The target is a BFN domain-containing protein from the Parcubacteria group, possibly a single domain of it. Its site combines strands, loops and helices, and the binder is a 63-residue minibinder that meets it with two helices. All structures and changes in binding here are computed, not measured.

Target sequence: MLIEVYVKGVLEITNANMLILKEKNKNRYLAIYTGRYEATYISNALLGIDSERPLTQDLLLDVIMTLDAEIKFVTINEIIDGIYYSELVLEQNGETKKIDARPSDSIAIALKTQSPIYVDKEIFNANCVELEEDNENDSPVKEKLPEAFQDFIGGLSELDDLDKPPEK

Starting binder: SEELIQALKDALKIYFIVLVILEQEMKKAEDDEEVKEALEEIFEEAIEEMEEIFELYKELKKQ

Here is the predicted structure of the unmutated complex.
Amino acid sequence: MLIEVYVKGVLEITNANMLILKEKNKNRYLAIYTGRYEATYISNALLGIDSERPLTQDLLLDVIMTLDAEIKFVTINEIIDGIYYSELVLEQNGETKKIDARPSDSIAIALKTQSPIYVDKEIFNANCVELEEDNENDSPVKEKLPEAFQDFIGGLSELDDLDKPPEK
Amino acid sequence: SEELIQALKDALKIYFIVLVILEQEMKKAEDDEEVKEALEEIFEEAIEEMEEIFELYKELKKQ
């Protein structure tokens, strides 16, 4: 059983790079830690920013397409010791093939091909955080923030249309 | 510009989501001091970045 998600955003700071996945039509989120170069690629892909030369992820997609394979979808299907595993699912010559991939790489391919991203339901439910519009004001994290920012967070949920999916 | 203001609000929402996630991870890592300390460092850095973004947002709203 699978939950469809999309990339809500990417956090890139000195000590961490995180992909933030959002469940379609719900305020539930999953974070996946990744490397800096992989996070930057995905961040640029979300912004429509292309490099002058093909990066590794661009080359990977070019190879897939040159071999006449079609990307069907990506699944995040296992977590072992806090490490997420994924499968890139493609079709070639009428045959379905599944390739083990890091989530950052499979998600990059999914973004570039506008393919669906799924997470195993048990994995998502066990590791997600849920933020409802009214719960944002009541989060224990809010109390740890500087006072001026606490007021902003309260107003943000009331003005927030940020949950639009990037596409249908 | 309104587009830049919206982008800053979007970023602040992402940072808030990250902080909630990190709090849950630190709670789960209560028995592992190395992991807990690493997560705390990330949490503190994320707050610093949020504060910088929030200050920029406030400056743009003045315009």
């Amino acid at each position: 059983m699978l939950i469809e998600v999309y990339v809500k955003g990417v956090l890139e700071i000195t000590n961490a790079n995180m992909l933030i996945l959002k469940e379609k039509n719900k305020n539930r989120y999953l974070a996946i830690y990744t490397g800096r170069y992989e996070a930057t690629y995905i961040s640029n892909a979300l912004l429509g920013i292309d490099s002058e030369r093909p990066l590794t992820q661009d080359l990977l997609l070019d190879v897939i397409m040159t071999l006449d394979a079609e990307i069907k979808f990506v699944t995040i299907n296992e977590i072992i010791d806090g490490i997420y595993y994924s499968e890139l699912v493609l079709e070639q010559n009428g045959e379905t093939k599944k390739i083990d991939a890091r989530p950052s790489d499979s998600i990059a391919i999914a973004l570039k091909t506008q393919s669906p991203i799924y997470v195993d339901k048990e994995i998502f439910n066990a590791n997600c955080v849920e933020l409802e519009e009214d719960n944002e004001n009541d989060s224990p994290v809010k109390e740890k923030l500087p006072e001026a920012f606490q007021d902003f967070i309260g107003g943000l949920s009331e003005l927030d249309d940020l949950d639009k999916p990037p596409e249908k | 510009s309104e587009e830049l203001i919206q982008a800053l609000k979007d970023a602040l929402k992402i940072y808030f989501i990250v902080l909630v996630i990190l709090e849950q991870e630190m709670k789960k890592a209560e028995d592992d001091e190395e992991v807990k300390e690493a997560l705390e460092e990330i949490f503190e850095e994320a707050i610093e970045e949020m504060e910088e973004i929030f200050e920029l947002y406030k400056e743009l709203k003045k315009q």

Each mutant carries several binder swaps, so none can be credited or blamed alone. It is compared with the template, the best design so far.

Problem: With A to K at position 11, K to E at 13, I to L at 14 and K to R at 27, would the mutant bind more weakly than the template, or more strongly?

Solution: More strongly, by prediction, so it becomes the template. Helix 1's E13 gives up packing on target L156 and L162 for a salt bridge with target K8, plausibly a useful charge match despite nearby target D160. Binder L14 trades target K8 for the hydrophobic I20, while the other swaps make little contact.

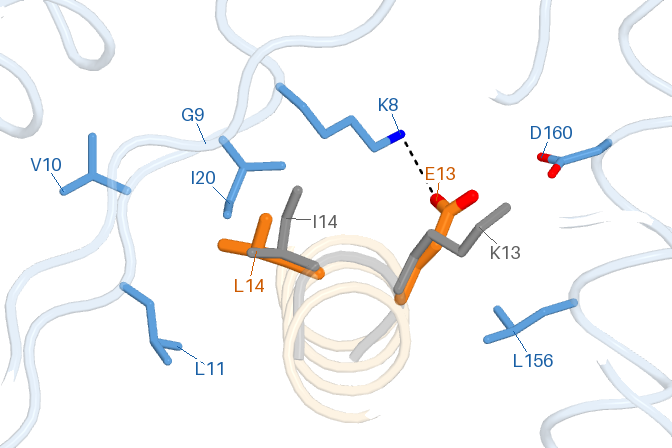
K to E at position 13 and I to L at 14 near target K8, G9 and I20, with old side chains gray, new ones orange and target residues blue. Each close-up shows one of several predicted models, with close polar atoms joined by dashes; the description keeps to bonds found in a majority of the models.

Problem: Are L to A at position 12, F to L at 16 and E to P at 45 predicted to strengthen or weaken binding?

Solution: To weaken it greatly, so the template stays. Binder A12 loses target F149, and L16 keeps only target I153. Proline at 45 loses the hydrogen bonds to target T14 and may distort helix 2.

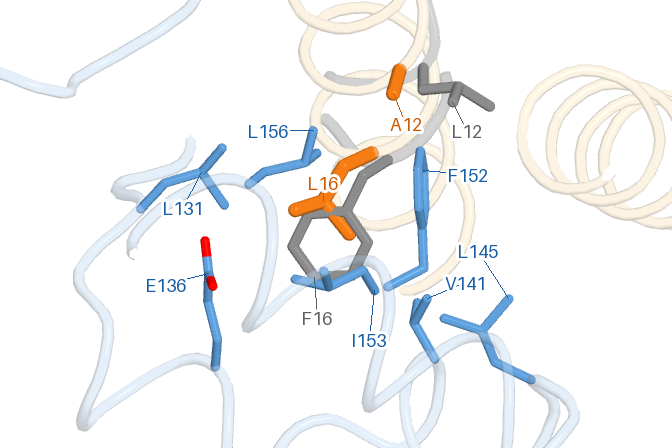
F to L at position 16 and L to A at 12, near target F152 and I153.

Problem: After L to F at position 12, V to I at 18 and L to A at 19, does the binder attach better?

Solution: No, it is predicted to attach far less well. Binder F12 additionally reaches target I153 and L156, and the other swaps keep their partners. Binder Q24 and E25 lose some packing, but the contacts hardly explain such a drop.

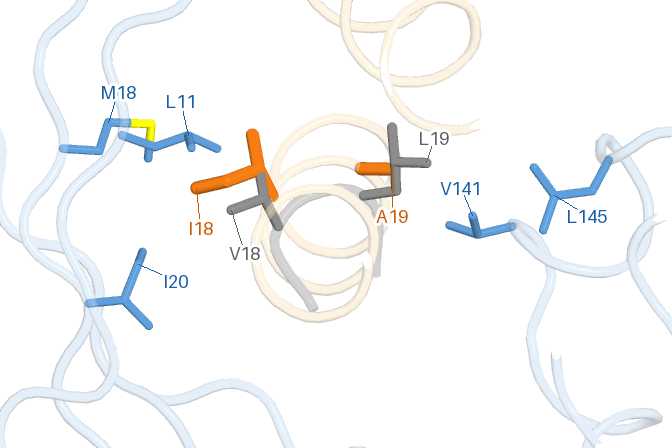
V to I at position 18 and L to A at 19, near target M18, I20 and V141.

Problem: Which way does binding move with L to M at position 12, L to W at 14 and F to L at 54?

Solution: Sharply downward, in the prediction. Binder M12 and L54 keep their partners. W14 spreads across the target strand from K8 to L11, and its bulk may explain why binder E13 loses its salt bridge.

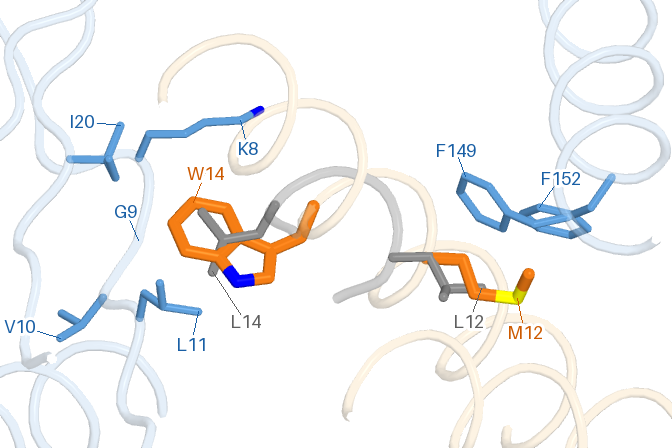
L to W at position 14 and L to M at 12, near target G9, L11 and F149.

Problem: Is a mutant with F to I at position 16, V to T at 20, E to I at 25 and E to F at 49 a predicted improvement?

Solution: No, a large step backward. Binder I16 only grazes target I153, and I25 cannot form glutamate's hydrogen bond to target Y33. The other swaps keep their partners.

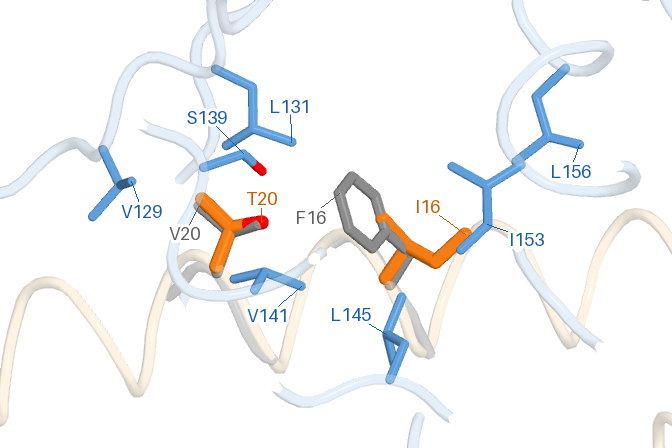
F to I at position 16 and V to T at 20, near target L131 and I153.

Problem: Would V to F at position 18, F to E at 43 and F to L at 54 make binding weaker or stronger?

Solution: Much weaker, by prediction. Binder F18 trades target I20 for I13, perhaps too bulky to sit as valine does. On helix 2, E43 gains a salt bridge with target K144 but loses V141, and L54 loses target A148.

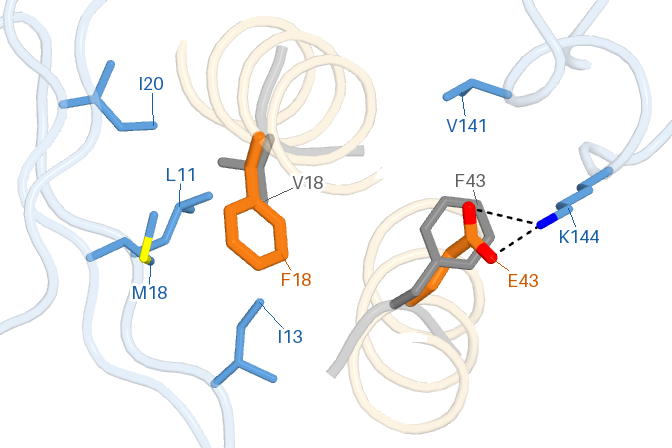
V to F at position 18 and F to E at 43, near target M18 and K144.

Problem: Are L to M at position 14, F to L at 16, L to G at 22 and I to Y at 42 predicted to strengthen or weaken binding?

Solution: To weaken it considerably. Binder L16 shifts from target L131 and V141 toward F149 and L156, and Y42 loses target N15 and A16. Glycine at 22 gives up target M18 and may loosen helix 1.

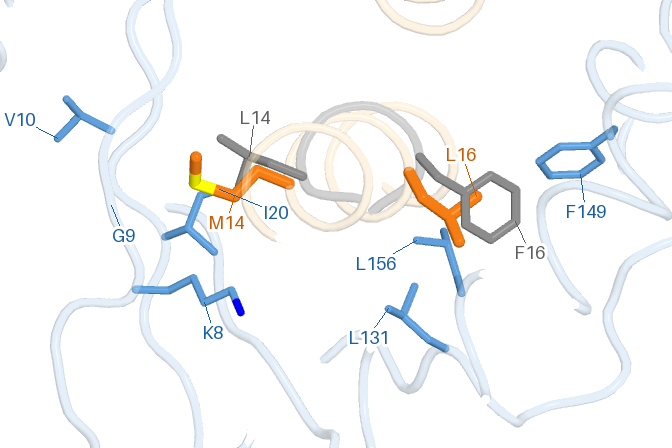
L to M at position 14 and F to L at 16, near target I20 and F149.

Problem: Does the binder attach better after L to I at position 12, L to Y at 22 and E to Q at 49?

Solution: No, far less well in the prediction. Binder I12 and Y22 keep their partners, but Q49 merely brushes target I13, and binder E25 loses target Y33. These changes explain the size of the drop only partly.

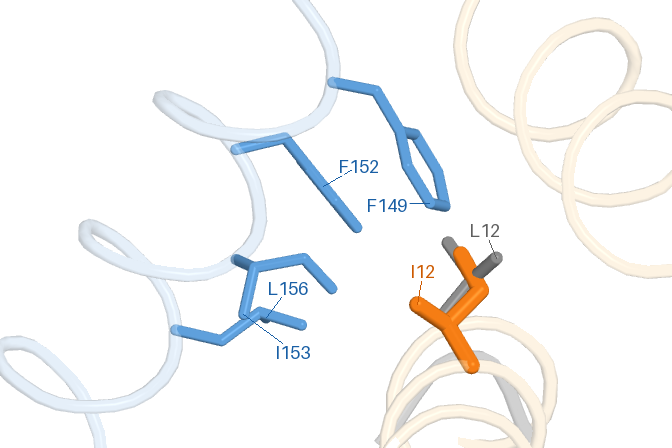
L to I at position 12, near target F149 and F152.

Problem: Which way does binding move with F to M at position 16, I to T at 21 and E to N at 45?

Solution: Upward, by prediction, and this mutant becomes the template. Binder M16 keeps target I153 and trades its other partners for L145; a flexible, unbranched chain may suit this hydrophobic patch. Binder T21 keeps target A31 but loses V129, and N45 retains a hydrogen bond to the backbone of target T14.

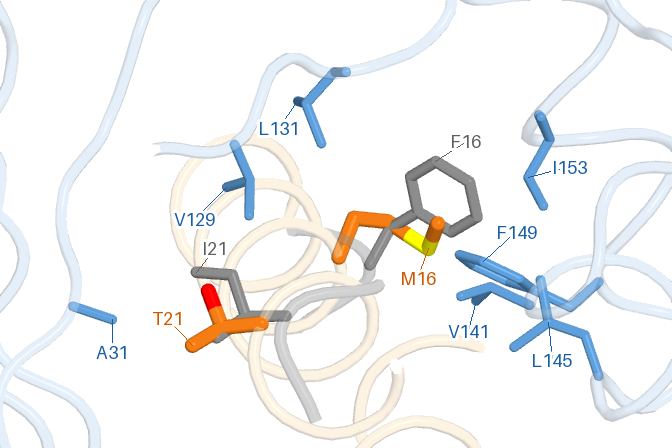
F to M at position 16 and I to T at 21, near target A31, L145 and I153.

Problem: Do V to A at position 18, E to A at 25, L to F at 39 and A to I at 46 give a predicted improvement?

Solution: No, a large setback. Binder A18 seems too short, keeping target M18 but losing L11 and I20, and A25 loses target Y33. The enlarged side chains find no new partners.

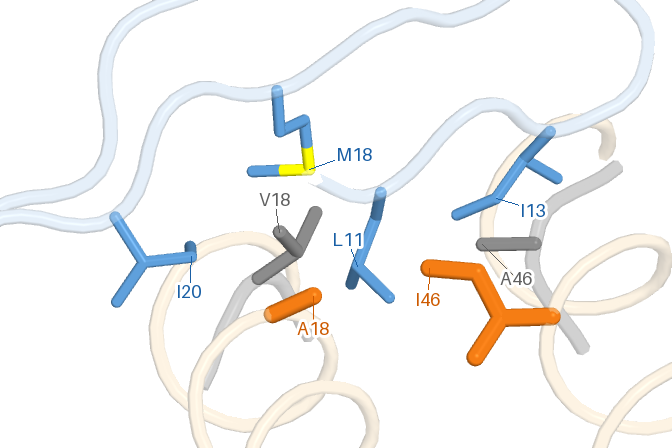
V to A at position 18 and A to I at 46, near target I13 and M18.

Problem: Would E to V at position 13, E to Q at 41, E to T at 49 and Y to I at 57 make binding weaker or stronger?

Solution: Weaker, by prediction, and the pose shifts. Removing the glutamates costs the salt bridge with target K8 and hydrogen bonds to target N15 and T14. Binder I57 leaves target F152 for L159.

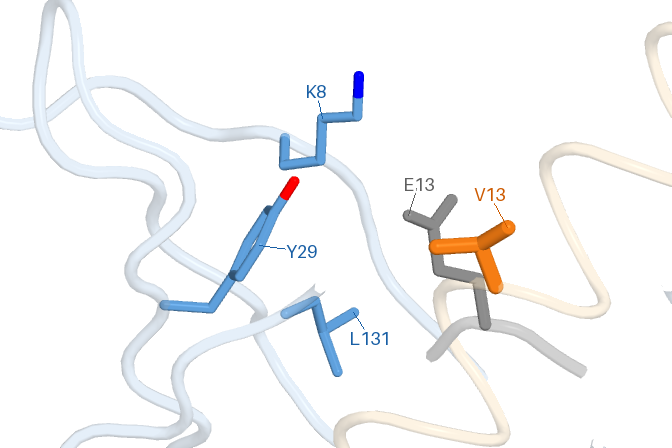
E to V at position 13, near target K8 and L131.

Problem: Are Y to E at position 15, Q to L at 24, L to I at 39 and I to A at 42 predicted to strengthen or weaken binding?

Solution: To weaken it greatly. Binder L24 swaps a hydrogen bond to target N127's backbone for packing on V129, and A42 loses target A16. E15 puts a charge against hydrophobic target L11, probably a poor match.

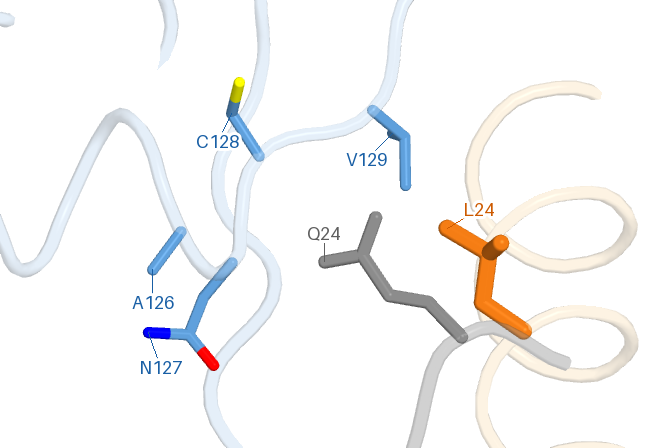
Q to L at position 24, near target N127 and V129.

Problem: After L to M at position 19, V to K at 20 and I to L at 42, does the binder attach better?

Solution: No, predicted binding is about as before, and the template stays. Position 19 has little contact to lose. Binder K20 packs on target V129 and L131, presumably through its hydrocarbon stem, and L42 keeps target A16 while adding I13 and N15.

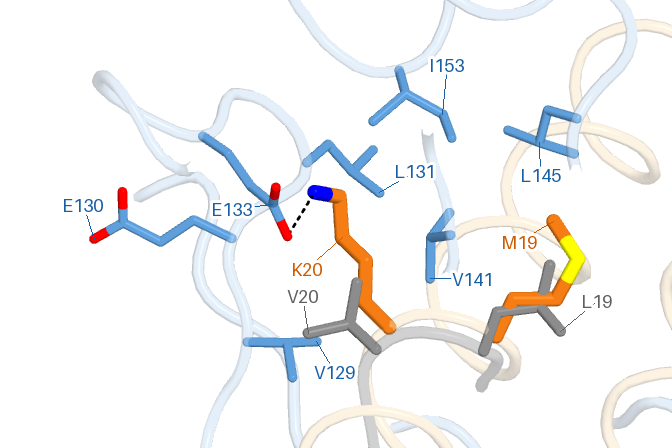
V to K at position 20 and L to M at 19, near target V129, L131 and V141.

Problem: Which way does binding move with L to M at position 12, V to L at 18, K to E at 28 and N to H at 45?

Solution: Downward, in the prediction. Binder L18 loses target I20. E28 loses lysine's hydrogen bonds to target A126 and N127, and H45 still touches target T14 but no longer bonds to its backbone.

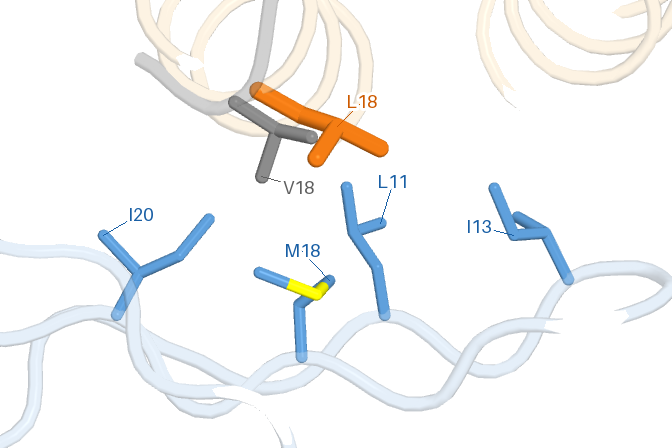
V to L at position 18, near target L11, M18 and I20.

Problem: Is a mutant with E to D at position 13, E to S at 25, A to V at 46 and F to W at 54 a predicted improvement?

Solution: No, a long step backward. Binder D13 and S25 appear too short to reach target K8 and Y33, respectively. W54, though larger, keeps only target F152, losing A148 and F149.

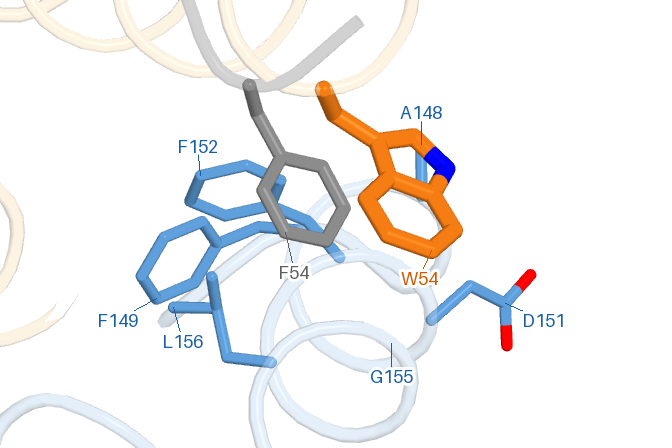
F to W at position 54, near target A148, F149 and F152.

Problem: Would D to H at position 10, E to K at 23 and M to F at 50 make binding weaker or stronger?

Solution: Probably neither; the prediction is roughly equal, so the template stays. In a shifted pose, binder K23 loses the salt bridge with target K144. New backbone hydrogen bonds, from K23 to target L156 and from H10 to target K8, may compensate.

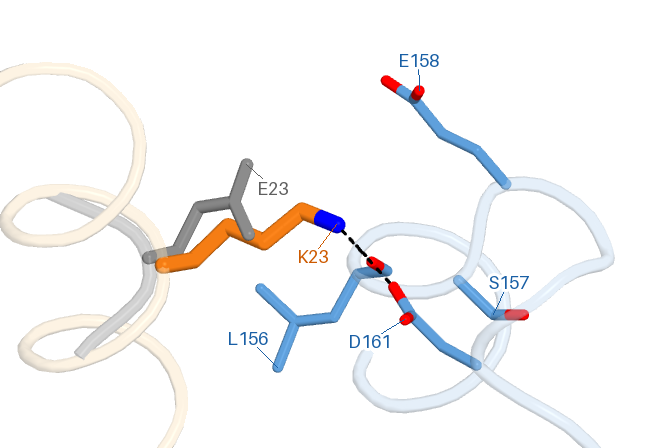
E to K at position 23 near target L156, with the old binder laid onto the new pose.

Problem: Are E to D at position 23, L to M at 39, M to E at 50 and E to D at 51 predicted to strengthen or weaken binding?

Solution: To weaken it, with a shift in pose. Binder D23 loses target P140, V141 and K144, and the now charged position 50 leaves target F149 for V141. A salt bridge from D51 to target K142 apparently cannot make up for this.

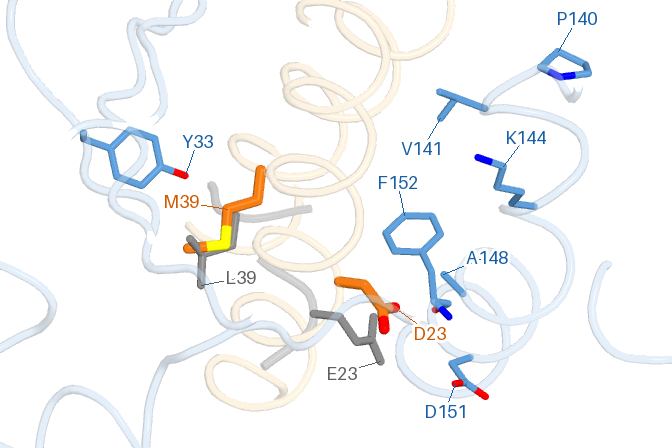
E to D at position 23 and L to M at 39, near target Y33, K144 and F152.

Problem: Does the binder attach better after L to Y at position 22, E to R at 25, K to R at 28 and E to R at 51?

Solution: No, less well by prediction. Binder Y22 takes over the hydrogen bond to target Y33, while R25 turns to target A31's backbone. However, R28 loses target N127, and R51 loses target P146.

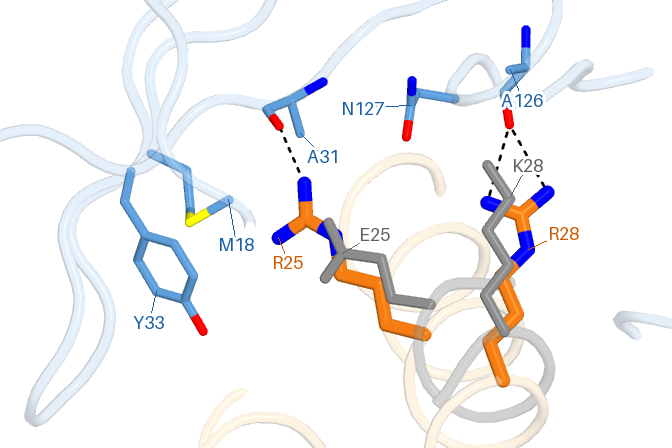
E to R at position 25 and K to R at 28, near target A31, Y33 and A126.

Problem: Which way does binding move with I to E at position 17, E to L at 23, K to T at 28 and F to I at 54?

Solution: Steeply downward, by prediction, and no reliable pose emerges, so the new contacts are unknown. The template's I17 sits against target I20, Y29 and L131, where burying a charge would probably be costly.

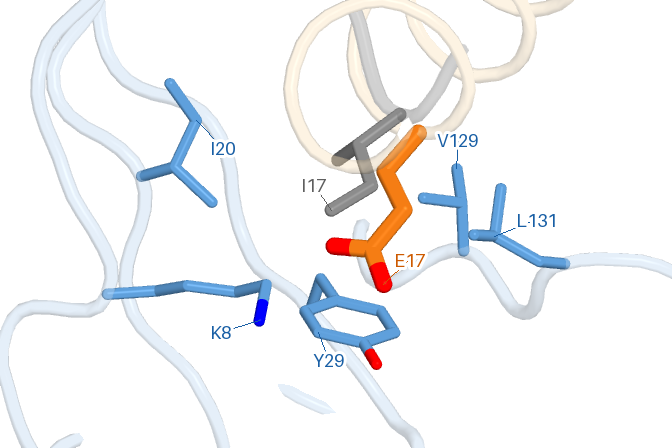
I to E at position 17 near target I20, Y29 and L131, with the mutant laid onto the template's pose.

The best design overall carries K11, E13, L14 and R27 from the first accepted mutant, plus M16, T21 and N45 from the second. It is predicted to bind better than the starting binder, with a confidently modelled interface.

Final binder: SEELIQALKDKLELYMIVLVTLEQEMRKAEDDEEVKEALEEIFENAIEEMEEIFELYKELKKQ

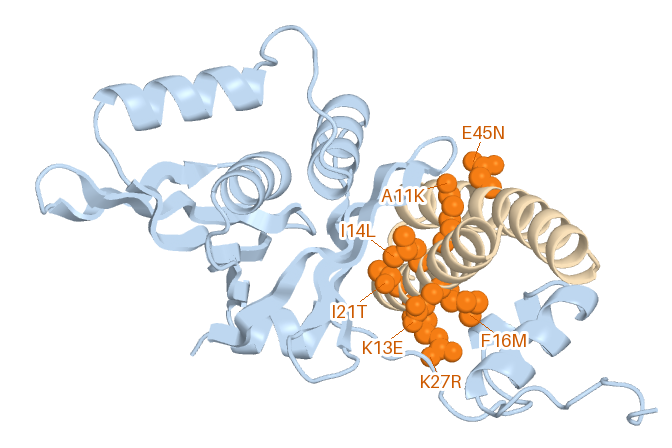
The final complex, target pale blue and binder pale orange, with side chains that differ from the start as orange spheres.

The predictions favor a hydrophobic center of well-matched sizes. Binder L14, I17 and V18 cover the target strands around L11 and I20, M16 meets target L145 and I153, and L12 and F54 lie against target F152. Every mutant altering position 12, 18 or 54 fares worse, though always alongside other swaps.

Around that center, they favor polar side chains with enough reach: binder E13 for target K8, E25 for target Y33, K28 for target A126 and N127, and N45 and E49 for target T14. Positions 19 and 20 look more tolerant. They disfavor bulky rings at 14 or 18, charge at 17, shortened side chains at 13 or 25, and proline or glycine within the helices.